Shaping a nanobody against a bacterial DUF2442 protein

A histidine stands on a strand of the target, a bacterial DUF2442 domain-containing protein, between a helical patch of nonpolar residues and a loop bearing a tyrosine. The binder facing it is a nanobody. Every structure and outcome here is a computational prediction, with nothing measured.

Target sequence: MVRVRSVEIEPNFHLRLTFTNGETRCFDMRPYLDLPVFRRLRDPAFFALAHVEYGTVVWPGAIDIAPETLYERSMAVVRTETSHHA

Starting nanobody: QVQLVESGGGLVQAGGSLRLACIASGRIPSNTLMAWFRQAPGKEREFVAAIGWSKDTTYYGESVKGRFTISRDNAKNTVYLQMNRLKPEDTAVYFCAALNRGNEDDNPGARNDFWGQGTQVTVSS

Predicted structure:
């Protein structure tokens, strides 16, 4: 079972995720913001409170998303962000 | 393993100011988001403000924007909330939280958030 190891916030309601299998992936939360459980995330300040709990992404107020959804519906990040940025 | 202790709460008249402090015991990982929440009796807990532990990025709840300022002092392992122009509606227990965003070395099964016990702020009209 693939789990989330870390999360970072990116523009336009995107999450940059690392997983236990070593992959880095980018997840677009926008398709989910119309669901009642996720409506609070439309506030960018509240969205930015994303953090990792028990192997997945959670927000305060018991708002979470399944790690399988995060993995299966994300896109792989094919380029590392290491040392060569000016 | 991180313990958070809030202080600085009390009774204040409307229009007044208070400064809350949240002192952490233990190391705070650099990717942590430090935050203040509040809860009034009979209401849901409300996000107030947040600041990155290693970045100066700040976030504010709409109801406090322009009145409250969050800051940190990493050398003292402390986060502050400066509350100005207080209103009776700001009356609540204020909680400090550490929301850890993880890193590649973290155990994904471990609990990564921590909460203080809270400090009472009462604003009289």
């Amino acid at each position: 079972m693939v789990r989330v190891r870390s999360v970072e916030i990116e523009p336009n309601f995107h999450l940059r995720l690392t997983f236990t299998n070593g992959e880095t992936r980018c997840f677009d939360m926008r398709p989910y913001l119309d669901l009642p459980v996720f409506r609070r995330l439309r506030d960018p300040a509240f969205f930015a409170l994303a953090h990792v709990e028990y192997g997945t992404v959670v927000w305060p107020g018991a708002i979470d998303i399944a790690p399988e959804t995060l993995y299966e519906r994300s896109m792989a990040v094919v380029r590392t962000e290491t040392s060569h940025h000016a | 393993q991180v313990q958070l202790v809030e202080s600085g709460g009390g009774l204040v008249q409307a229009g007044g100011s208070l400064r809350l402090a949240c002192i952490a015991s233990g190391r705070i990982p650099s990717n942590t988001l430090m935050a203040w929440f509040r809860q009034a009796p009979g209401k849901e807990r409300e996000f107030v403000a947040a600041i990155g532990w290693s970045k100066d990025t700040t976030y504010y709840g709409e109801s406090v924007k322009g009145r409250f300022t969050i800051s940190r002092d990493n050398a003292k392992n402390t986060v502050y909330l400066q509350m100005n122009r207080l209103k009776p509606e700001d009356t609540a227990v204020y909680f400090c939280a550490a929301l850890n965003r993880g890193n590649e070395d973290d155990n994904p099964g471990a609990r990564n958030d921590f909460w203080g016990q809270g400090t009472q702020v009462t604003v009289s009209s």

Numbering runs sequentially along each chain, with no antibody scheme. At the start, binder L33 (CDR1), Y59 (CDR2) and framework F47 cover the target's helical patch, while CDR3 runs along its strands and loops. Swaps are always in the binder, and each trial builds on, and is compared with, the best design so far, the current lead.

Would R101→T + G102→L compromise the binder's hold? Yes, likely severely. In CDR3, R101 pairs backbones with target V7, lies against target V7 and H51, and hydrogen-bonds to the backbone of target A48 and A50. G102 only grazes the target. The variant cannot be placed reliably, perhaps because threonine lacks arginine's reach.

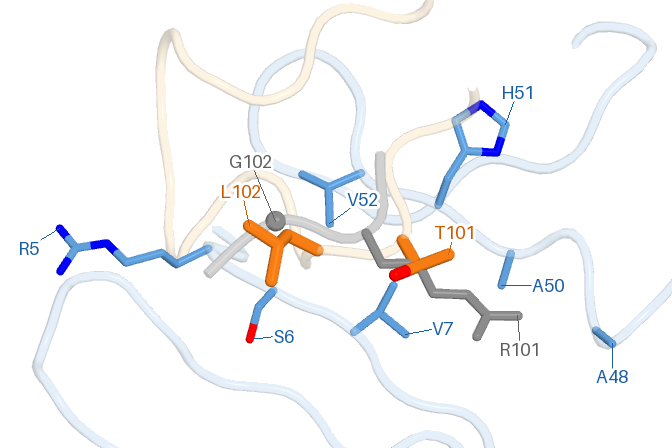
R101→T + G102→L overlaid on the earlier pose near target V7, A48, A50 and H51, with old side chains gray, new ones orange and the target blue. Throughout, dashed lines are the polar contacts of just the one model drawn; only those that persist from model to model count as bonds in the text.

Does N103→P + G109→N improve, impair or maintain binding? It likely impairs it. Both CDR3 positions start with only glancing contacts. P103 settles against target R5 and binder D113 gains a hydrogen bond to target H51, but N109 loses glycine's light touch on target R3 and Y54. These contacts do not clearly explain the decline.

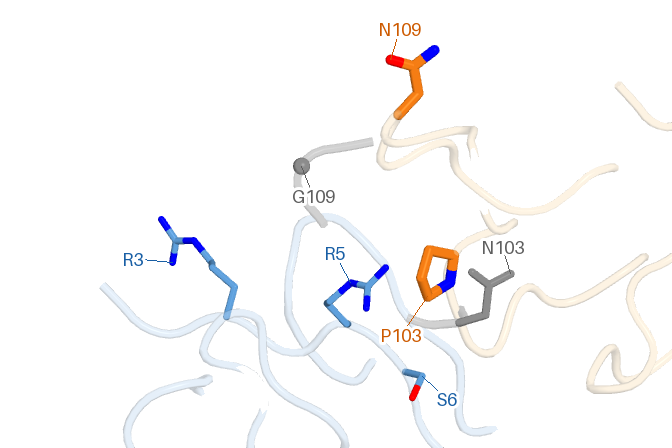
N103→P + G109→N near target R3, R5 and S6.

What does L99→Q + R101→L do to complex formation? Formation is predicted to be strongly disfavoured. L99, in CDR3, rests on target H51. Glutamine makes that spot polar, while leucine at 101 has no side-chain donors for the target's backbone. No dependable pose emerges, and either swap could be responsible.

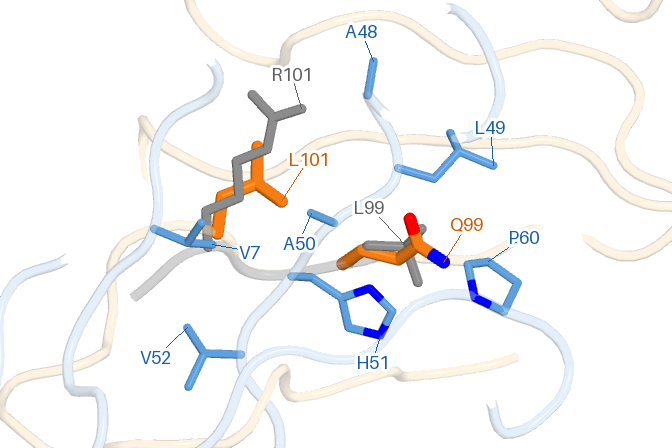
L99→Q + R101→L overlaid on the earlier pose near target V7, A50 and H51.

Is complex formation favoured or disfavoured by L99→Y + N100→I? Heavily disfavoured, the prediction says. N100 pairs with target V52 through its backbone, which isoleucine could in principle also do. Tyrosine may fit poorly where leucine meets target H51, but the pose is too uncertain to tell.

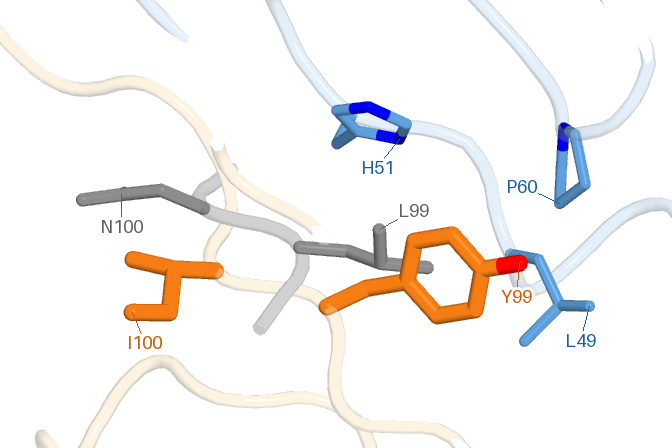
L99→Y + N100→I near target L49, H51 and P60.

Would Y59→V + R111→W loosen the binder's grip? Yes, probably by a lot. Y59 covers A45 and A48 on the target's helix, and R111, in CDR3, lies along target Y54. Valine shortens one contact residue while tryptophan trades the other's flexible, charged chain for rigid rings, and no trustworthy pose results.

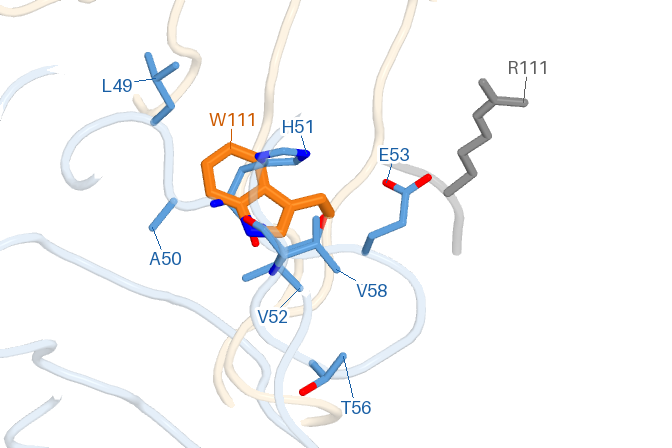
R111→W overlaid on the earlier pose near target H51, V52 and E53.

Does S54→G + N103→I strengthen, weaken or preserve binding? It likely strengthens it. Binder position 54, in CDR2, makes no lasting contact before or after. Where N103 only brushed the target, I103 leans on target R5 and pairs with its backbone, and binder P108 now meets target R3. Isoleucine suits extended strands and the nonpolar stem of an arginine, making it the plausible contributor, though it is not tested alone. Both swaps enter the current lead.

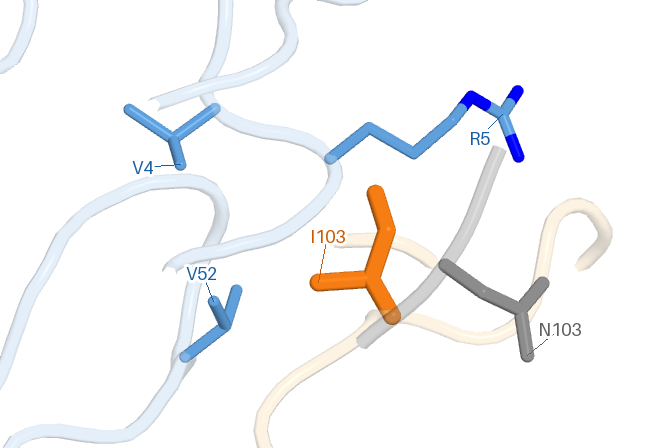
N103→I near target V4, R5 and V52, with the old binder overlaid on the new pose.

How does Y59→T + L99→V affect complex formation? Formation is predicted to be sharply disfavoured. The residues covering the target's helix and H51 both become shorter, and the binder finds no convincing placement. Valine is nonpolar like leucine, so reach may matter, although threonine could equally be the cause.

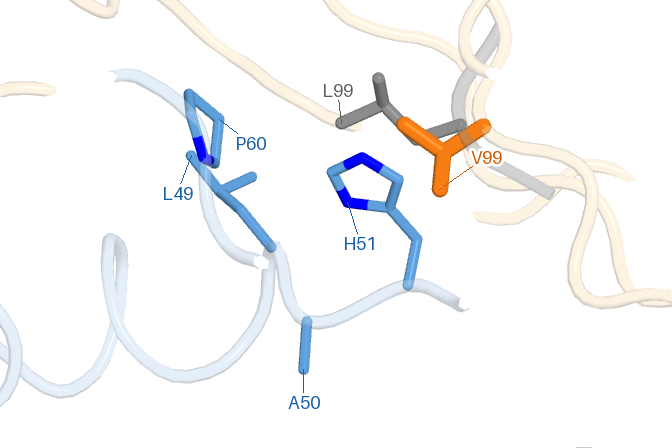
L99→V overlaid on the earlier pose near target L49, H51 and P60.

Is the complex favoured or disfavoured by Y59→H + R111→F? It is predicted to be greatly disfavoured. Histidine offers target A45 and A48 a smaller, more polar ring, and phenylalanine replaces the arginine beside target Y54. Aromatic rings can stack, but no reliable pose emerges to support that here.

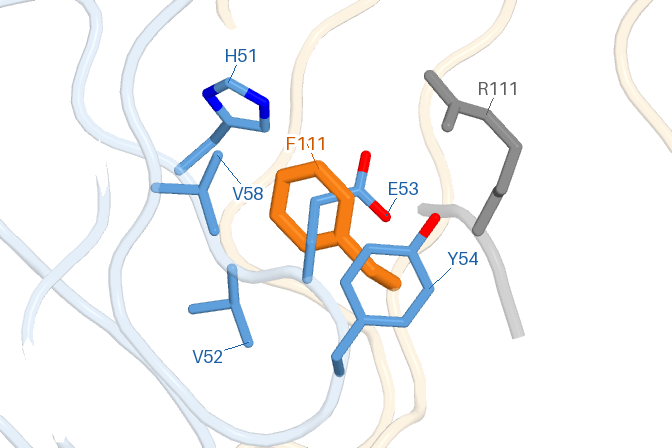
R111→F overlaid on the earlier pose near target E53 and Y54.

Would L33→N + L99→F compromise the hold? Yes, likely badly. L33 meets target L49, leucine against leucine. Asparagine brings a polar amide to that greasy contact, while phenylalanine adds bulk beside target H51. Either might explain why the binder can no longer be placed with confidence.

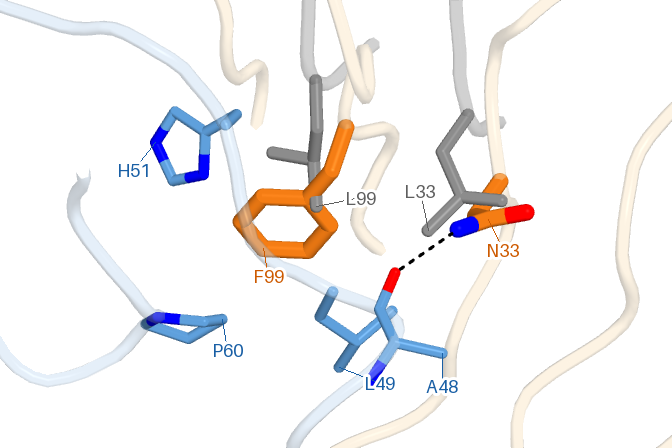
L33→N + L99→F near target L49, H51 and P60.

Does P108→V + D113→S improve, impair or maintain binding? It likely improves it greatly. V108 keeps proline's contact with target R3 and backbone bond to target G55, and also touches target T20. At the end of CDR3, D113 held a negative charge beside target E53. Serine removes that repulsion, keeps the backbone hydrogen bond to E53 and adds one from its hydroxyl. Both swaps may help, and both join the current lead.

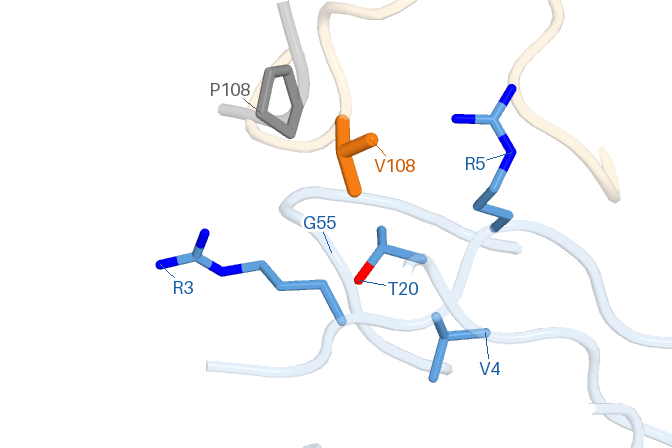
P108→V near target R3, T20 and G55.

What does L33→Y + S113→F mean for complex formation? Formation is predicted to be strongly disfavoured. Tyrosine puts a larger side chain at target L49, and phenylalanine gives up the hydroxyl that bonds to target E53. With no credible pose, crowding at either site remains a guess.

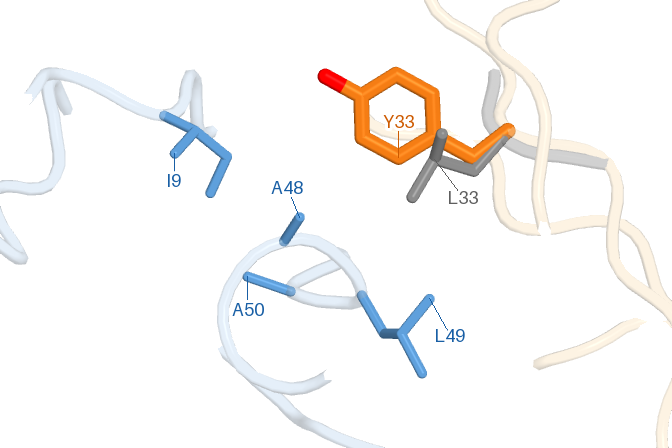
L33→Y overlaid on the earlier pose near target A48, L49 and A50.

Is complex formation favoured or disfavoured by N100→Y + E104→D? Disfavoured, by prediction. Y100 retains the backbone pairing with target V52, and CDR3 position 104 has no stable contact as either acid. Binder N112 stops resting on target E53, so the cost may be indirect, through the shape of the loop.

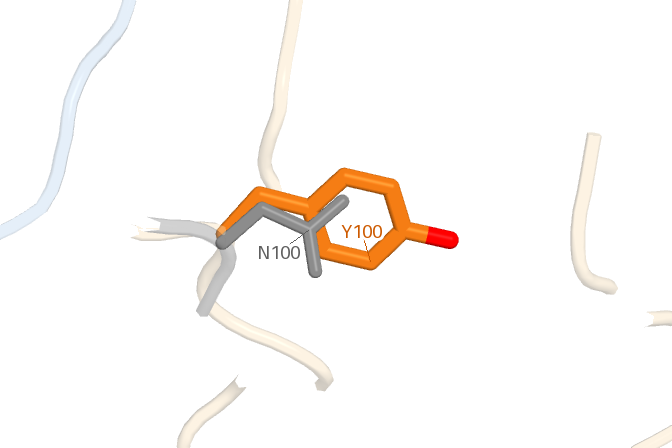
N100→Y, with no target residue near enough to be drawn.

Would I103→S + S113→R weaken the binder's hold? Yes, likely by a wide margin. S103 still pairs with target R5 but loses isoleucine's contact with target V52 in this comparison. R113 touches and hydrogen-bonds to target H51, keeping only its backbone bond to target E53. Binder L99 and V108 gain contacts, but binder A110 loses its backbone pairing with target Y54. A positive charge near E53 therefore does not guarantee a gain.

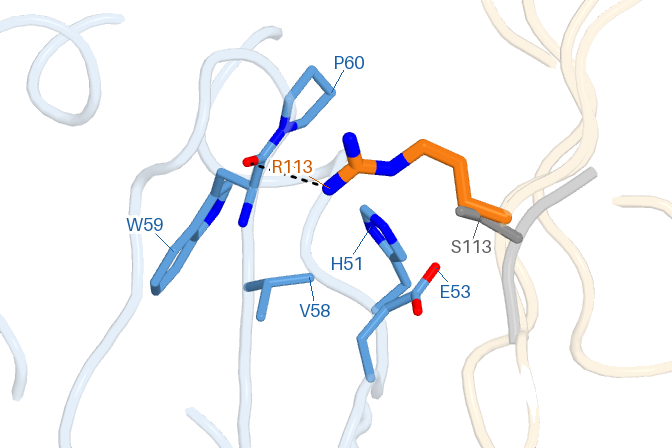
S113→R near target H51, E53 and P60.

Does G102→E + D105→V help, harm or maintain binding? It likely helps. E102 rests against target S6, which glycine only skimmed. D105, also in CDR3, had a backbone hydrogen bond to target R5, whereas V105 lies against target R5 and T20. Fuller side-chain coverage of this patch plausibly outweighs the lost bond. The current lead takes both swaps.

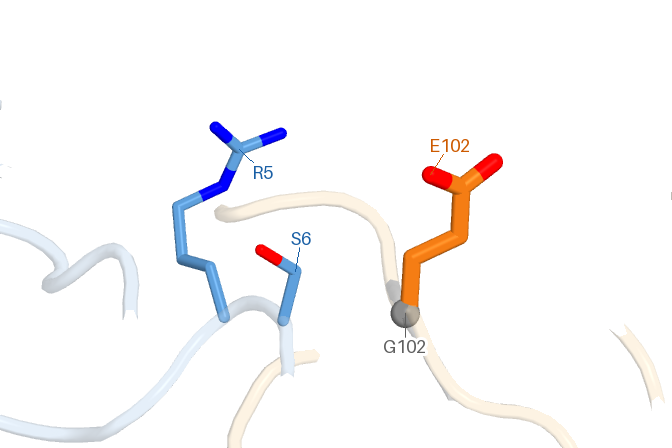
G102→E near target R5 and S6.

What is the effect of Y59→N + E104→N on complex formation? Formation is predicted to be disfavoured. N59 reaches target A45 but no longer A48, and N104 loses a faint contact with target R5. Binder R101 and I103 gain contacts, yet V105 and V108 leave target T20 and A110 unpairs from target Y54. Thinner coverage of both helix and loops may explain the drop.

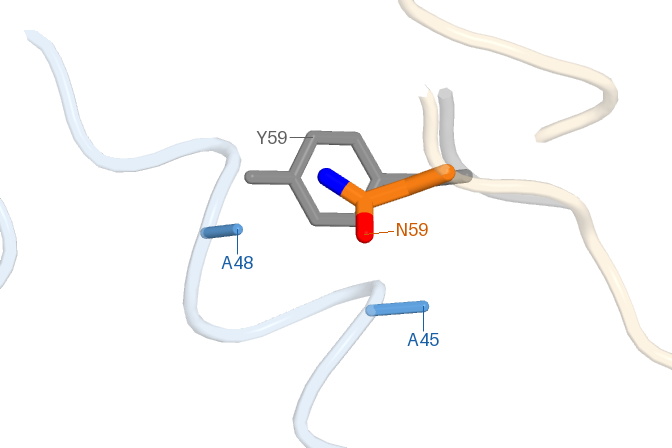
Y59→N near target A45 and A48.

Is the complex favoured or disfavoured by V105→N + A110→V? It is expected to be strongly disfavoured. N105 abandons target R5 and T20, and V110 loses the backbone pairing with target Y54. The binder shifts, with its L99 gaining target L49 but its V108 parting from target T20 and G55. This stretch of CDR3 seems to seat as a unit.

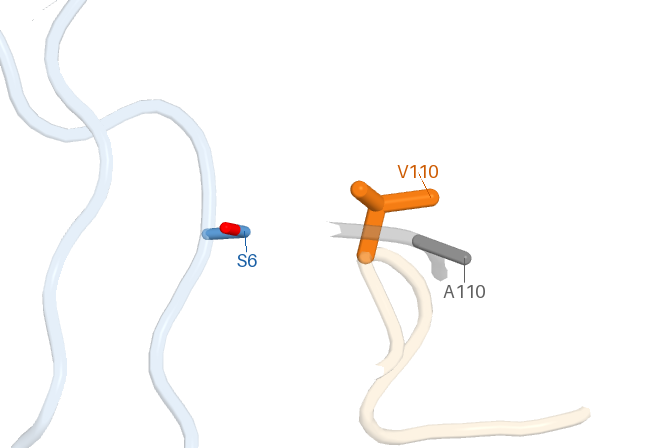
A110→V near target S6, with the old binder overlaid on the new pose.

Would R101→T + G109→F compromise the binder's grip? Yes, likely severely. Threonine again removes the side chain that bonds to target A48 and A50, while a large ring replaces a glycine skimming target Y54 and G55. The pose becomes unreliable, as with every pair that replaces R101 so far.

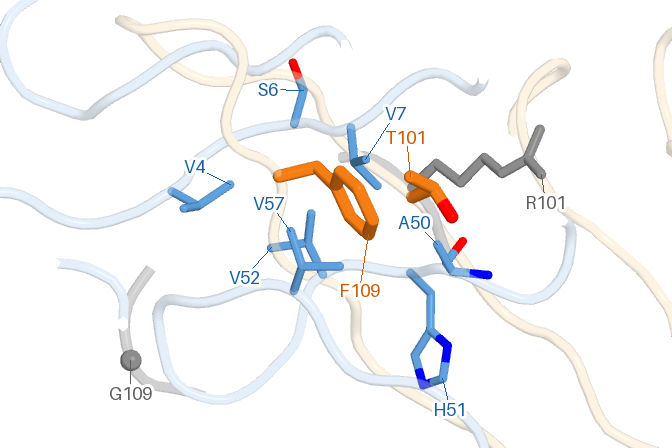
R101→T + G109→F overlaid on the earlier pose near target V7, A50 and H51.

Does E102→L + R111→N improve, impair or maintain binding? It likely impairs it greatly. L102 keeps target S6 and adds target R5, and binder R101 and I103 also gain contacts. N111, however, leaves target Y54 and only brushes target E53. Losing arginine's long surface against the tyrosine is a plausible cause, though losing glutamate's charge may also count.

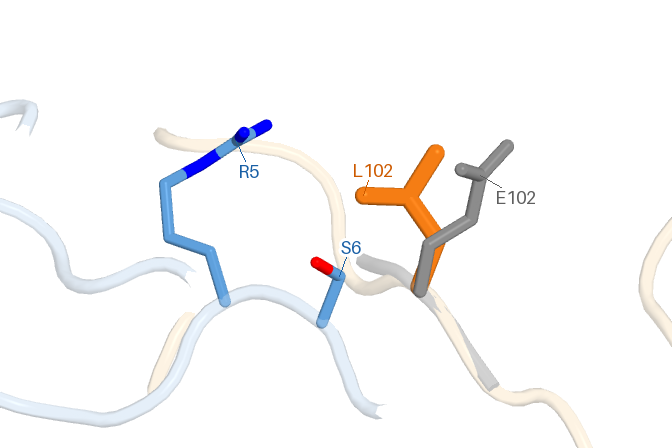
E102→L near target R5 and S6.

How does L33→I + R101→F affect complex formation? Formation is predicted to be heavily disfavoured. Isoleucine changes only the branching at target L49, while phenylalanine cannot make arginine's side-chain bonds to the target's backbone. No dependable pose appears. The arginine is the likelier culprit, though neither swap is isolated.

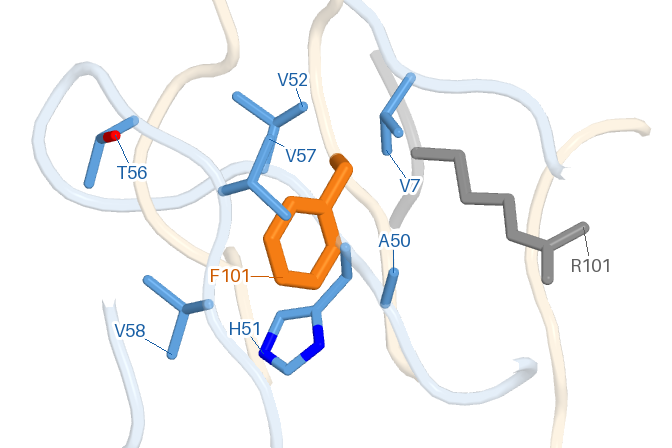
R101→F overlaid on the earlier pose near target V7, A50 and H51.

The best design overall carries S54→G + G102→E + N103→I + D105→V + P108→V + D113→S. It is predicted to bind far better than the start, with a confidently modelled interface.

Final nanobody: QVQLVESGGGLVQAGGSLRLACIASGRIPSNTLMAWFRQAPGKEREFVAAIGWGKDTTYYGESVKGRFTISRDNAKNTVYLQMNRLKPEDTAVYFCAALNREIEVDNVGARNSFWGQGTQVTVSS

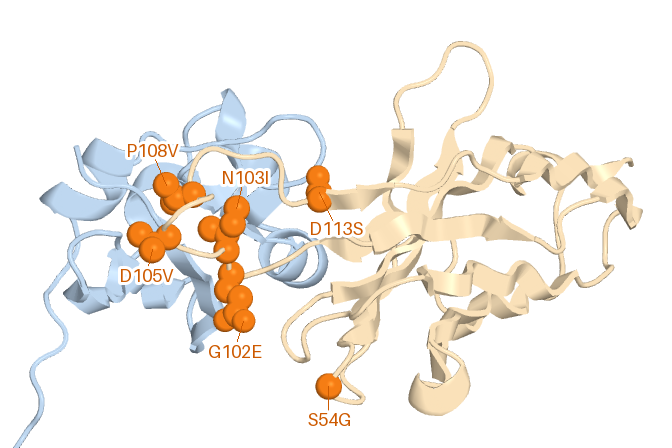
The whole final complex, with the target pale blue, the binder pale orange and side chains that differ from the start as orange spheres.

For this target, the predictions favour a CDR3 that pairs backbones with target R5, V7, V52, Y54 and G55. They favour arginine at binder 101 to reach the backbone of target A48 and A50, and arginine at 111 along target Y54. Leucines at 33 and 99 suit target L49 and H51, tyrosine at 59 spans target A45 and A48, and framework F37 and F47 cover target P60, F46 and L49. The gains come with branched nonpolar residues at 103, 105 and 108 around target R3, R5 and T20, glutamate at 102 against target S6, and a small, neutral hydrogen-bonding residue at 113 beside target E53.

The predictions argue against an acid or a bulky residue at binder 113, enlarging G109 or A110, and replacing L33, Y59, L99, R101 or R111. Since swaps always come in pairs, each single-position preference remains an inference.